An arginine, long and positively charged, sits in a loop beside a helical face of the bacterial ribosomal protein S18 acetylase RimI, our target. The binder is a nanobody. Structures and binding outcomes alike are computed, and no experiment supports them.

Target sequence: MKVTIESISTDQLDPLQALCIATFTETYGSQNTKSDLENYLETNFNSAQLKKELENPQSEYYFVKVDGAIAGYLKVNVGDAQTEIKEQNGLEIERIYVSRAYQGKKLGQALFEKAMERARFHKTAFLWLGVWDQNTNAIGFYERNGFKTFDTHVFQLGDDMQTDLMMKLELA

Starting nanobody: QVQLVETGGGLVQPGGSLRLSCTASGFTVSDYVMTWYRQAPGKQRELVAVILEIIPIINYTDSVRGRFTISRDNTKNMVYLQMNSLKPEDTAVYYCNVLFYNSWGQGTQVTVSS

Co-folded model of the target and the binder:
Amino acid sequence: MKVTIESISTDQLDPLQALCIATFTETYGSQNTKSDLENYLETNFNSAQLKKELENPQSEYYFVKVDGAIAGYLKVNVGDAQTEIKEQNGLEIERIYVSRAYQGKKLGQALFEKAMERARFHKTAFLWLGVWDQNTNAIGFYERNGFKTFDTHVFQLGDDMQTDLMMKLELA
Amino acid sequence: QVQLVETGGGLVQPGGSLRLSCTASGFTVSDYVMTWYRQAPGKQRELVAVILEIIPIINYTDSVRGRFTISRDNTKNMVYLQMNSLKPEDTAVYYCNVLFYNSWGQGTQVTVSS
């Protein structure tokens, strides 16, 4: 089993879009109306939006691959590309996901280690993320990696309001 | 070797229906995220439907929402796109794909015209 993590270029937009849609839906789909979910997906994961994000030097996307197959992805942001905390030496993990077909293979840890590498490269003082408060597996994963909750935020999904925990890992 | 073959396209009147089929070989469709795309003349290829392991159906774009349904038959290793209430603007070449594969087949032409 060969695991690789590769930066995503604009010529990979189609597989990126499909993966973003699939993974967001797996995470939030059961708790939201179909209409609210579909509107969010069309607004936030359309091709033009994703291309803009791929061309932004303050946003970075990575695939994790197993034997050449796309198994998940990571999005990190620095500077003004951060979605909530835009100041002070932070790196946001905006999205981190592993397909269920590939779970149990430590790919989430591999993606997190890539985020740590990028945080060191950008010389940031901390990593942070928002995680849906009902996503207990993800929260557990982040806590085992040293993240601590420091705030909560309401996340709007169409007309529905979802609560995210805001978690932070300070770097030495 | 991964292969994806699209069939079922054709000429249909506005308001009609078509069912597109995607025959997969070299992998098991139930193990992966499967997609349908379309490309109209002079336009960029666009995603129209995604099927997930657990949440099987997304009608992605507003223009096809409520009219198209993606499904799969795991015993035949096939993916389908059921297209209802077809409109002239649905005229395009339709492609199926699997998330990990970085190539496109020939697709299947759908033409909606009176």

Numbering runs sequentially along each chain, not by an antibody scheme. Substitutions are always in the binder, and each round modifies the incumbent, the best design so far.

Does Tyr32Arg + Ile54Leu + Ile58Pro compromise recognition of the target? In CDR1, Tyr32 rests against the target's Tyr102; in CDR2, Ile54 meets its Arg100, and Ile58 its Thr25 and Leu41. Yes, predicted recognition suffers, and the starting design stays. No reliable pose emerges. Proline may distort CDR2, but the three effects cannot be separated.

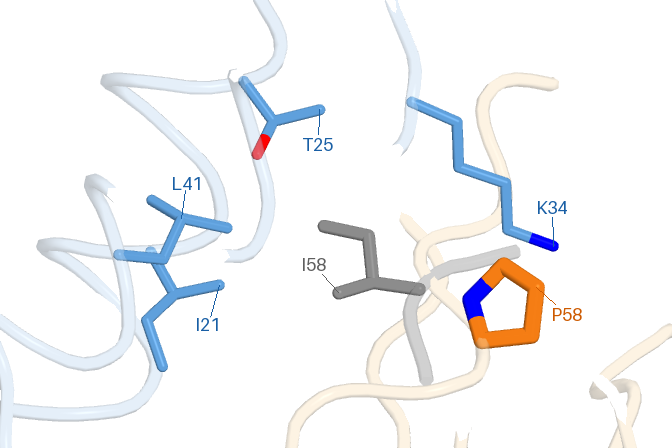
Ile58Pro near target Ile21, Thr25, Lys34 and Leu41, with the old side chain gray, the new one orange and target residues blue. Each close-up shows one of several predicted models, with close polar atoms joined by dashes; the description keeps to bonds found in a majority of the models.

After Asp31Tyr + Val50Asp + Ile58Val, does binding go down? Asp31 grazes the target's Ala101, Val50 brushes its Ile21 and Ala22, and Ile58 leans on its Thr25 and Leu41. Yes, predicted binding falls steeply. The variant cannot be placed confidently; a charge at position 50, facing nonpolar side chains, is one plausible cause.

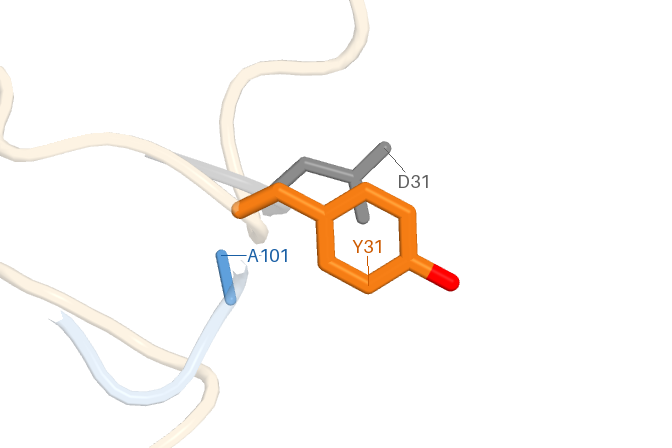
Asp31Tyr beside target Ala101, with the variant overlaid on the earlier pose.

Where does Tyr32Gly + Leu99Met stand against the incumbent? Tyr32 contacts the target's Tyr102, while Leu99, in CDR3, covers its helical Pro15, Ala18 and Leu19. It is predicted to fall behind. The nanobody docks differently, with Gly32 making no lasting contact and Met99 keeping only Leu19. Lost packing at either position could be responsible.

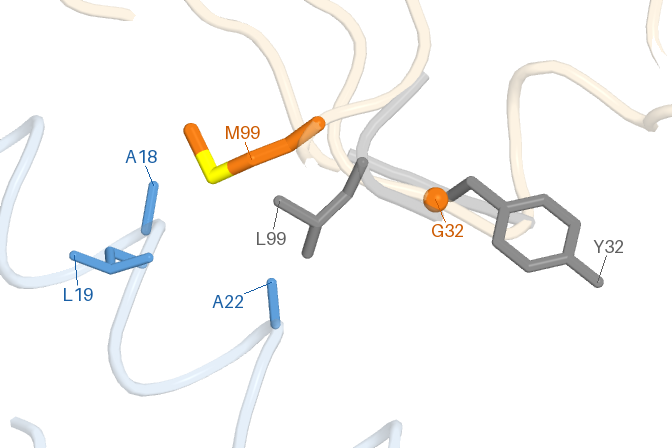
Leu99Met and Tyr32Gly near target Ala18, Leu19 and Ala22, with the old binder overlaid on the new pose.

How does Asp31Asn + Leu99Val affect the bound state? Asp31 skims the target's Ala101, and Leu99 spans its Pro15, Ala18 and Leu19. Predicted stability is about the same, so the incumbent stays. Val99 keeps only Ala18, but the binder's Phe100 gains a backbone hydrogen bond to target Ile70 and its Tyr101 reaches target Ala69, perhaps compensating.

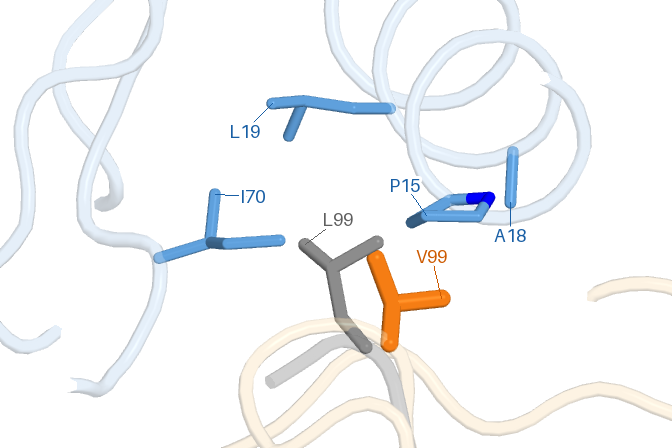
Leu99Val beside target Pro15, Ala18, Leu19 and Ile70.

Does Glu53Lys + Leu99Ser impair recognition? Glu53, in CDR2, lies near the target's like-charged Glu26, and Leu99 covers the nonpolar patch around its Ala18. Yes, predicted recognition is badly impaired, with no dependable pose. Reversing the charge looks helpful on paper, but small, polar serine probably cannot replace leucine's packing.

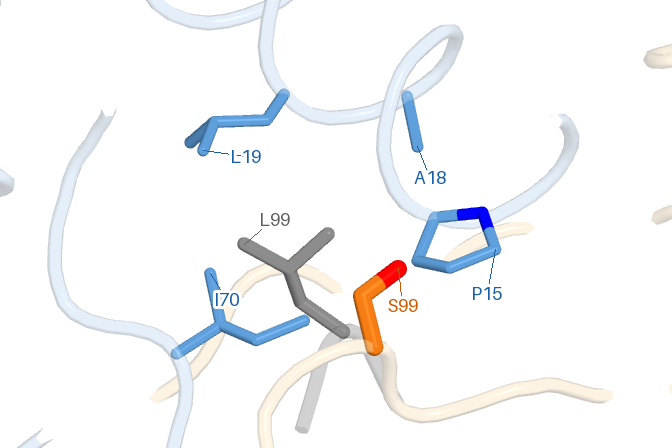
Leu99Ser near target Pro15, Ala18, Leu19 and Ile70, with the variant overlaid on the earlier pose.

With Ile55Glu + Asn59Gly + Leu99Ser, does binding drop? Ile55 lies against the target's Thr25 and Gly29, Asn59 grazes its Lys34 and Glu38, and Leu99 covers the same nonpolar patch. Yes, predicted binding drops sharply, again without a trustworthy pose. Ser99 is common to this round and the previous one, which casts suspicion on it without isolating it.

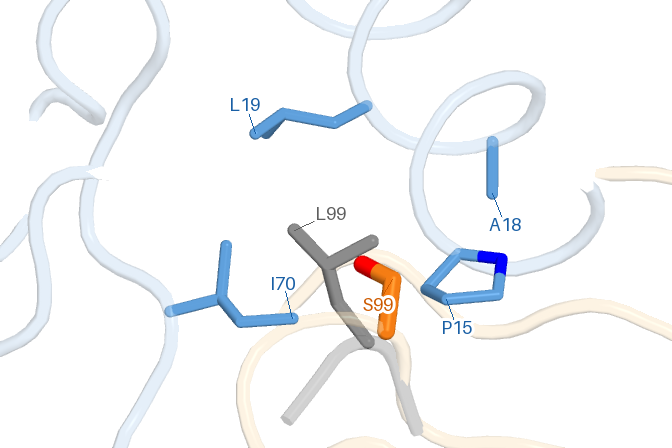
Leu99Ser with target Pro15, Ala18, Leu19 and Ile70.

Where does Val33Ile + Leu52Gly place the design? Both original residues touch the target's Ala22, and Leu52 also reaches its Thr25. It moves ahead in predicted binding and becomes the incumbent. Ile33 keeps Ala22, Gly52 has no stable contact, and the binder's Ile55 trades Gly29 for Ala22. Removing bulk may let CDR2 settle against the helix, though either substitution could carry the gain.

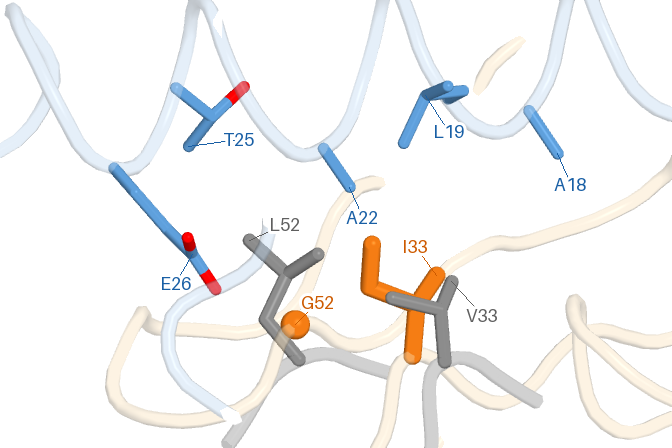
Val33Ile and Leu52Gly near target Ala18, Leu19, Ala22, Thr25 and Glu26.

What does Glu53Val do to the bound state? Glu53 now only brushes the target's Arg100 and Ala101. The modelled complex is greatly destabilised. Val53 forms a backbone hydrogen bond to target Glu26, while the binder's Ile55 loses Ala22. This version of the loop may need a negative charge near Arg100, though the contacts hardly explain so large a loss.

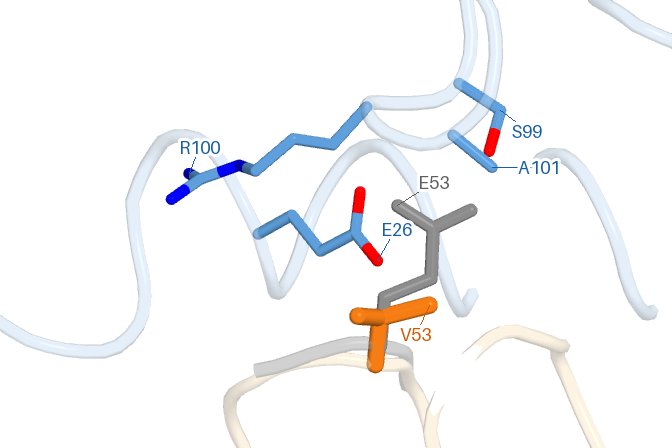
Glu53Val among target Glu26, Ser99, Arg100 and Ala101.

Does Ile57Ser compromise recognition? Ile57, in CDR2, hydrogen-bonds through its backbone to the target's Lys34. No, predicted recognition improves, and Ser57 is kept. It makes no persistent contact itself. Although Ile55 loses the target's Ala22, Val50 gains it, Glu53 reaches target Ser99, and the backbone of Ile54 bonds to target Glu26. The benefit seems to come from rearranging the loop.

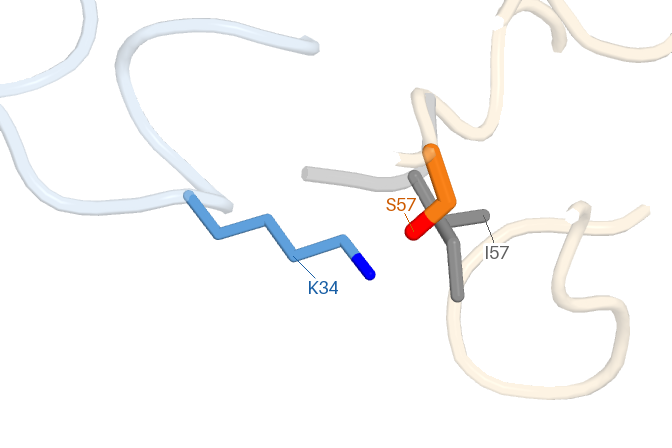
Ile57Ser beside target Lys34.

After Ile54Asp + Phe100Ala, does binding weaken? Ile54 sits against the target's Glu26 and Arg100, and Phe100, in CDR3, against its Ala69. No, predicted binding rises, and both substitutions carry forward. Asp54 forms a salt bridge with Arg100, despite lying near Glu26. Ala100 makes a backbone hydrogen bond with the target's strand residue Ile70, while the binder's Leu99 and Tyr101 gain Ile70 and Ala69 respectively. Charge pairing and a closer approach to the strand may both contribute.

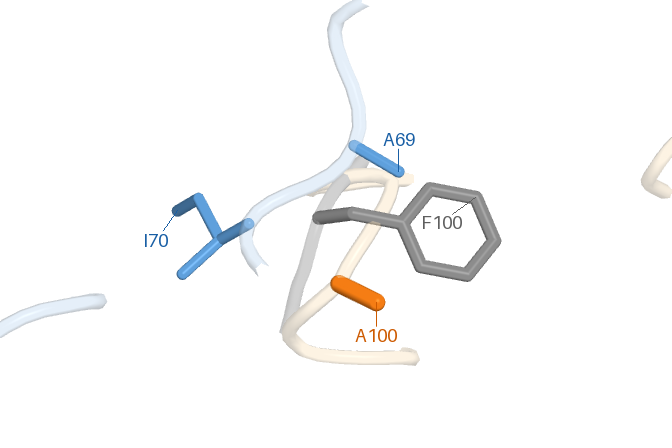
Phe100Ala beside target Ala69 and Ile70.

How does Tyr32Leu + Asn59Gln compare with the incumbent? Tyr32 touches the target's Tyr102, and the backbone of Asn59 bonds to its Glu38. The two designs are predicted to be roughly level, so the incumbent remains. Gln59 reaches target Ile21 and Leu41 and hydrogen-bonds to Thr25. However, Leu32 makes no firm contact and the binder's Tyr60 loses its bond to target Gln17, so gains and losses may cancel.

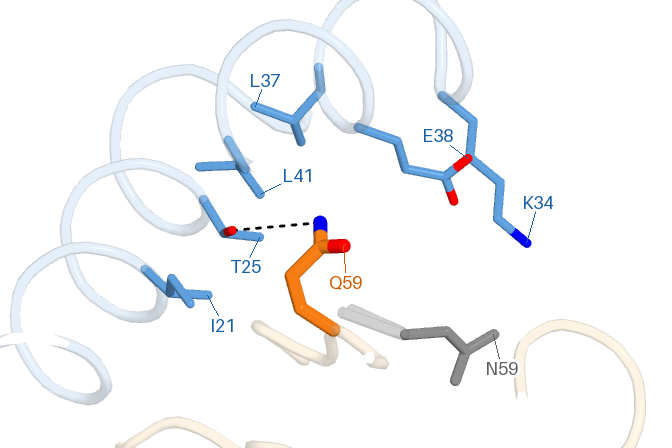
Asn59Gln among target Ile21, Thr25, Lys34, Leu37, Glu38 and Leu41.

What is the impact of Tyr32Glu + Glu53Val + Pro56Ser on the bound state? Tyr32 meets the target's Tyr102, Glu53 bonds to the backbone of its Arg100, and Pro56 rests on its Thr25. The modelled complex is stabilised, giving a new incumbent. The pose shifts: Glu32 hydrogen-bonds to Tyr102, Val53 settles on target Ala101, and Ser56 only grazes Thr25, to which Asn59 now bonds. Asp54 also escapes target Glu26. Valine, costly earlier, may be acceptable now that Asp54 supplies the negative charge.

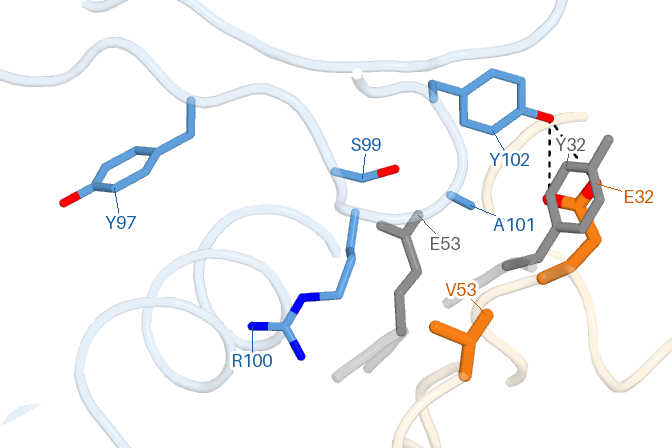
Glu53Val and Tyr32Glu near target Tyr97, Ser99, Arg100, Ala101 and Tyr102.

Does Asp54Asn harm recognition? Asp54 holds the salt bridge with the target's Arg100. Yes, predicted recognition declines, and aspartate stays. Asn54 makes only glancing contact with the arginine. Because asparagine is similar in size but neutral, this lone substitution points to the charge as what matters.

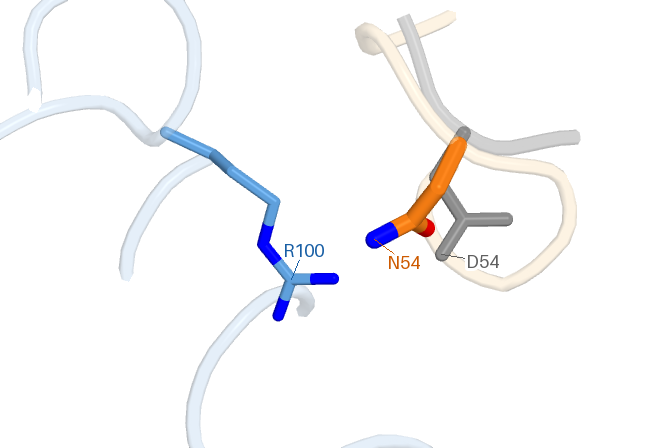
Asp54Asn beside target Arg100.

With Ile33Phe + Thr35Ile + Leu99Val, does binding go down? Ile33 contacts the target's Ala22, Thr35 skims its Ala18, and Leu99 spans its Ala18, Leu19 and Ile70. Yes, predicted binding falls a long way. Phe33 spreads across target Leu19, Ala22, Thr23 and Glu26, and Ile35 meets Ala18, but Val99 keeps only Leu19 and Asn59 loses its bond to Thr25. Since Val99 was tolerated earlier, crowding of the helix by the larger residues is a reasonable suspect.

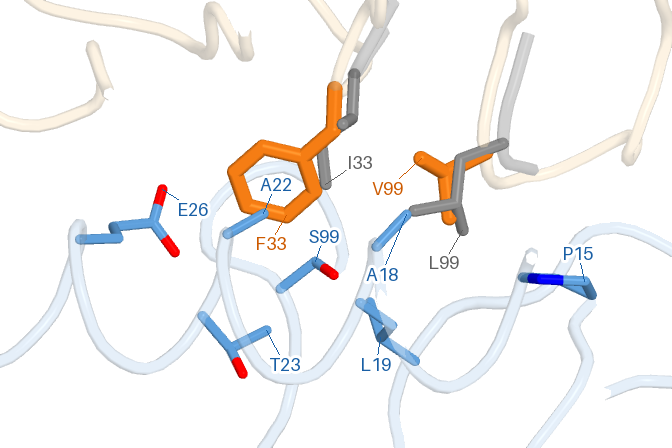
Ile33Phe and Leu99Val near target Pro15, Ala18, Leu19, Ala22, Thr23, Glu26 and Ser99.

Where does Asp31Met + Asn59Leu stand? Asp31 grazes the target's Ala101, while Asn59 touches its Ile21 and hydrogen-bonds to its Thr25. It is predicted to trail far behind. Met31 remains peripheral, and Leu59 contacts target Ile21 and Leu41 but cannot make the hydrogen bond. Glutamine could, which suggests that position 59 needs a polar group, although Met31 may share the blame.

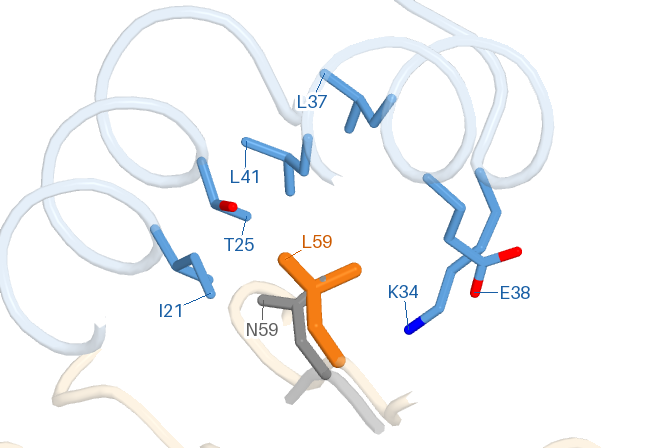
Asn59Leu among target Ile21, Thr25, Lys34, Leu37, Glu38 and Leu41.

How does Ser57His + Leu99Tyr + Asn102Val alter the bound state? Ser57 brushes the target's Thr25 and Glu26, Leu99 contacts its Ala18, Leu19 and Ile70, and Asn102, in CDR3, rests on its Pro15. The complex is predicted to be much less stable, and no convincing pose appears. Tyrosine may be too large between helix and strand, but the other substitutions could also matter.

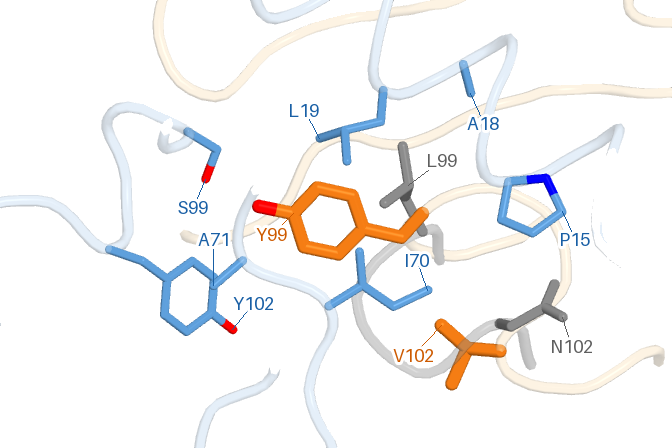
Leu99Tyr and Asn102Val near target Pro15, Ala18, Leu19, Ile70, Ala71, Ser99 and Tyr102, with the variant overlaid on the earlier pose.

The best design overall carries Tyr32Glu + Val33Ile + Leu52Gly + Glu53Val + Ile54Asp + Pro56Ser + Ile57Ser + Phe100Ala. Its interface is modelled with confidence, and its predicted binding is far better than that of the starting nanobody.

Final sequence: QVQLVETGGGLVQPGGSLRLSCTASGFTVSDEIMTWYRQAPGKQRELVAVIGVDISSINYTDSVRGRFTISRDNTKNMVYLQMNSLKPEDTAVYYCNVLAYNSWGQGTQVTVSS

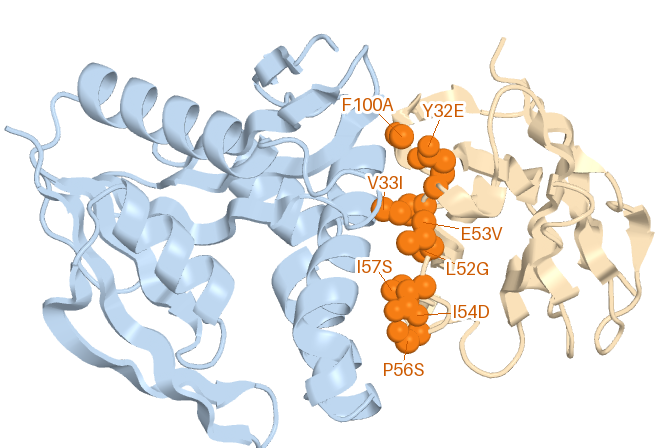
The final complex, with the target pale blue, the binder pale orange and side chains that differ from the start as orange spheres.

For this target, the predictions favor a negative charge at binder position 54, facing Arg100, and a small residue such as serine at 57; single substitutions support both. Combined substitutions suggest medium aliphatic side chains at 33 and 99 against the target's Ala18, Leu19 and Ala22, hydrogen-bonding groups at 32 and 59 for its Tyr102 and Thr25, and small residues at 52 and 100, the latter pairing its backbone with target Ile70. The framework's Arg45 and Arg65, never varied, supply salt bridges to the target's Asp14 and to its Glu38 and Glu42.

The predictions disfavor neutralising position 54, or placing valine at 53 without a neighbouring acid. Less certainly, they argue against aromatic bulk at 33 or 99, serine at 99, and leucine at 59.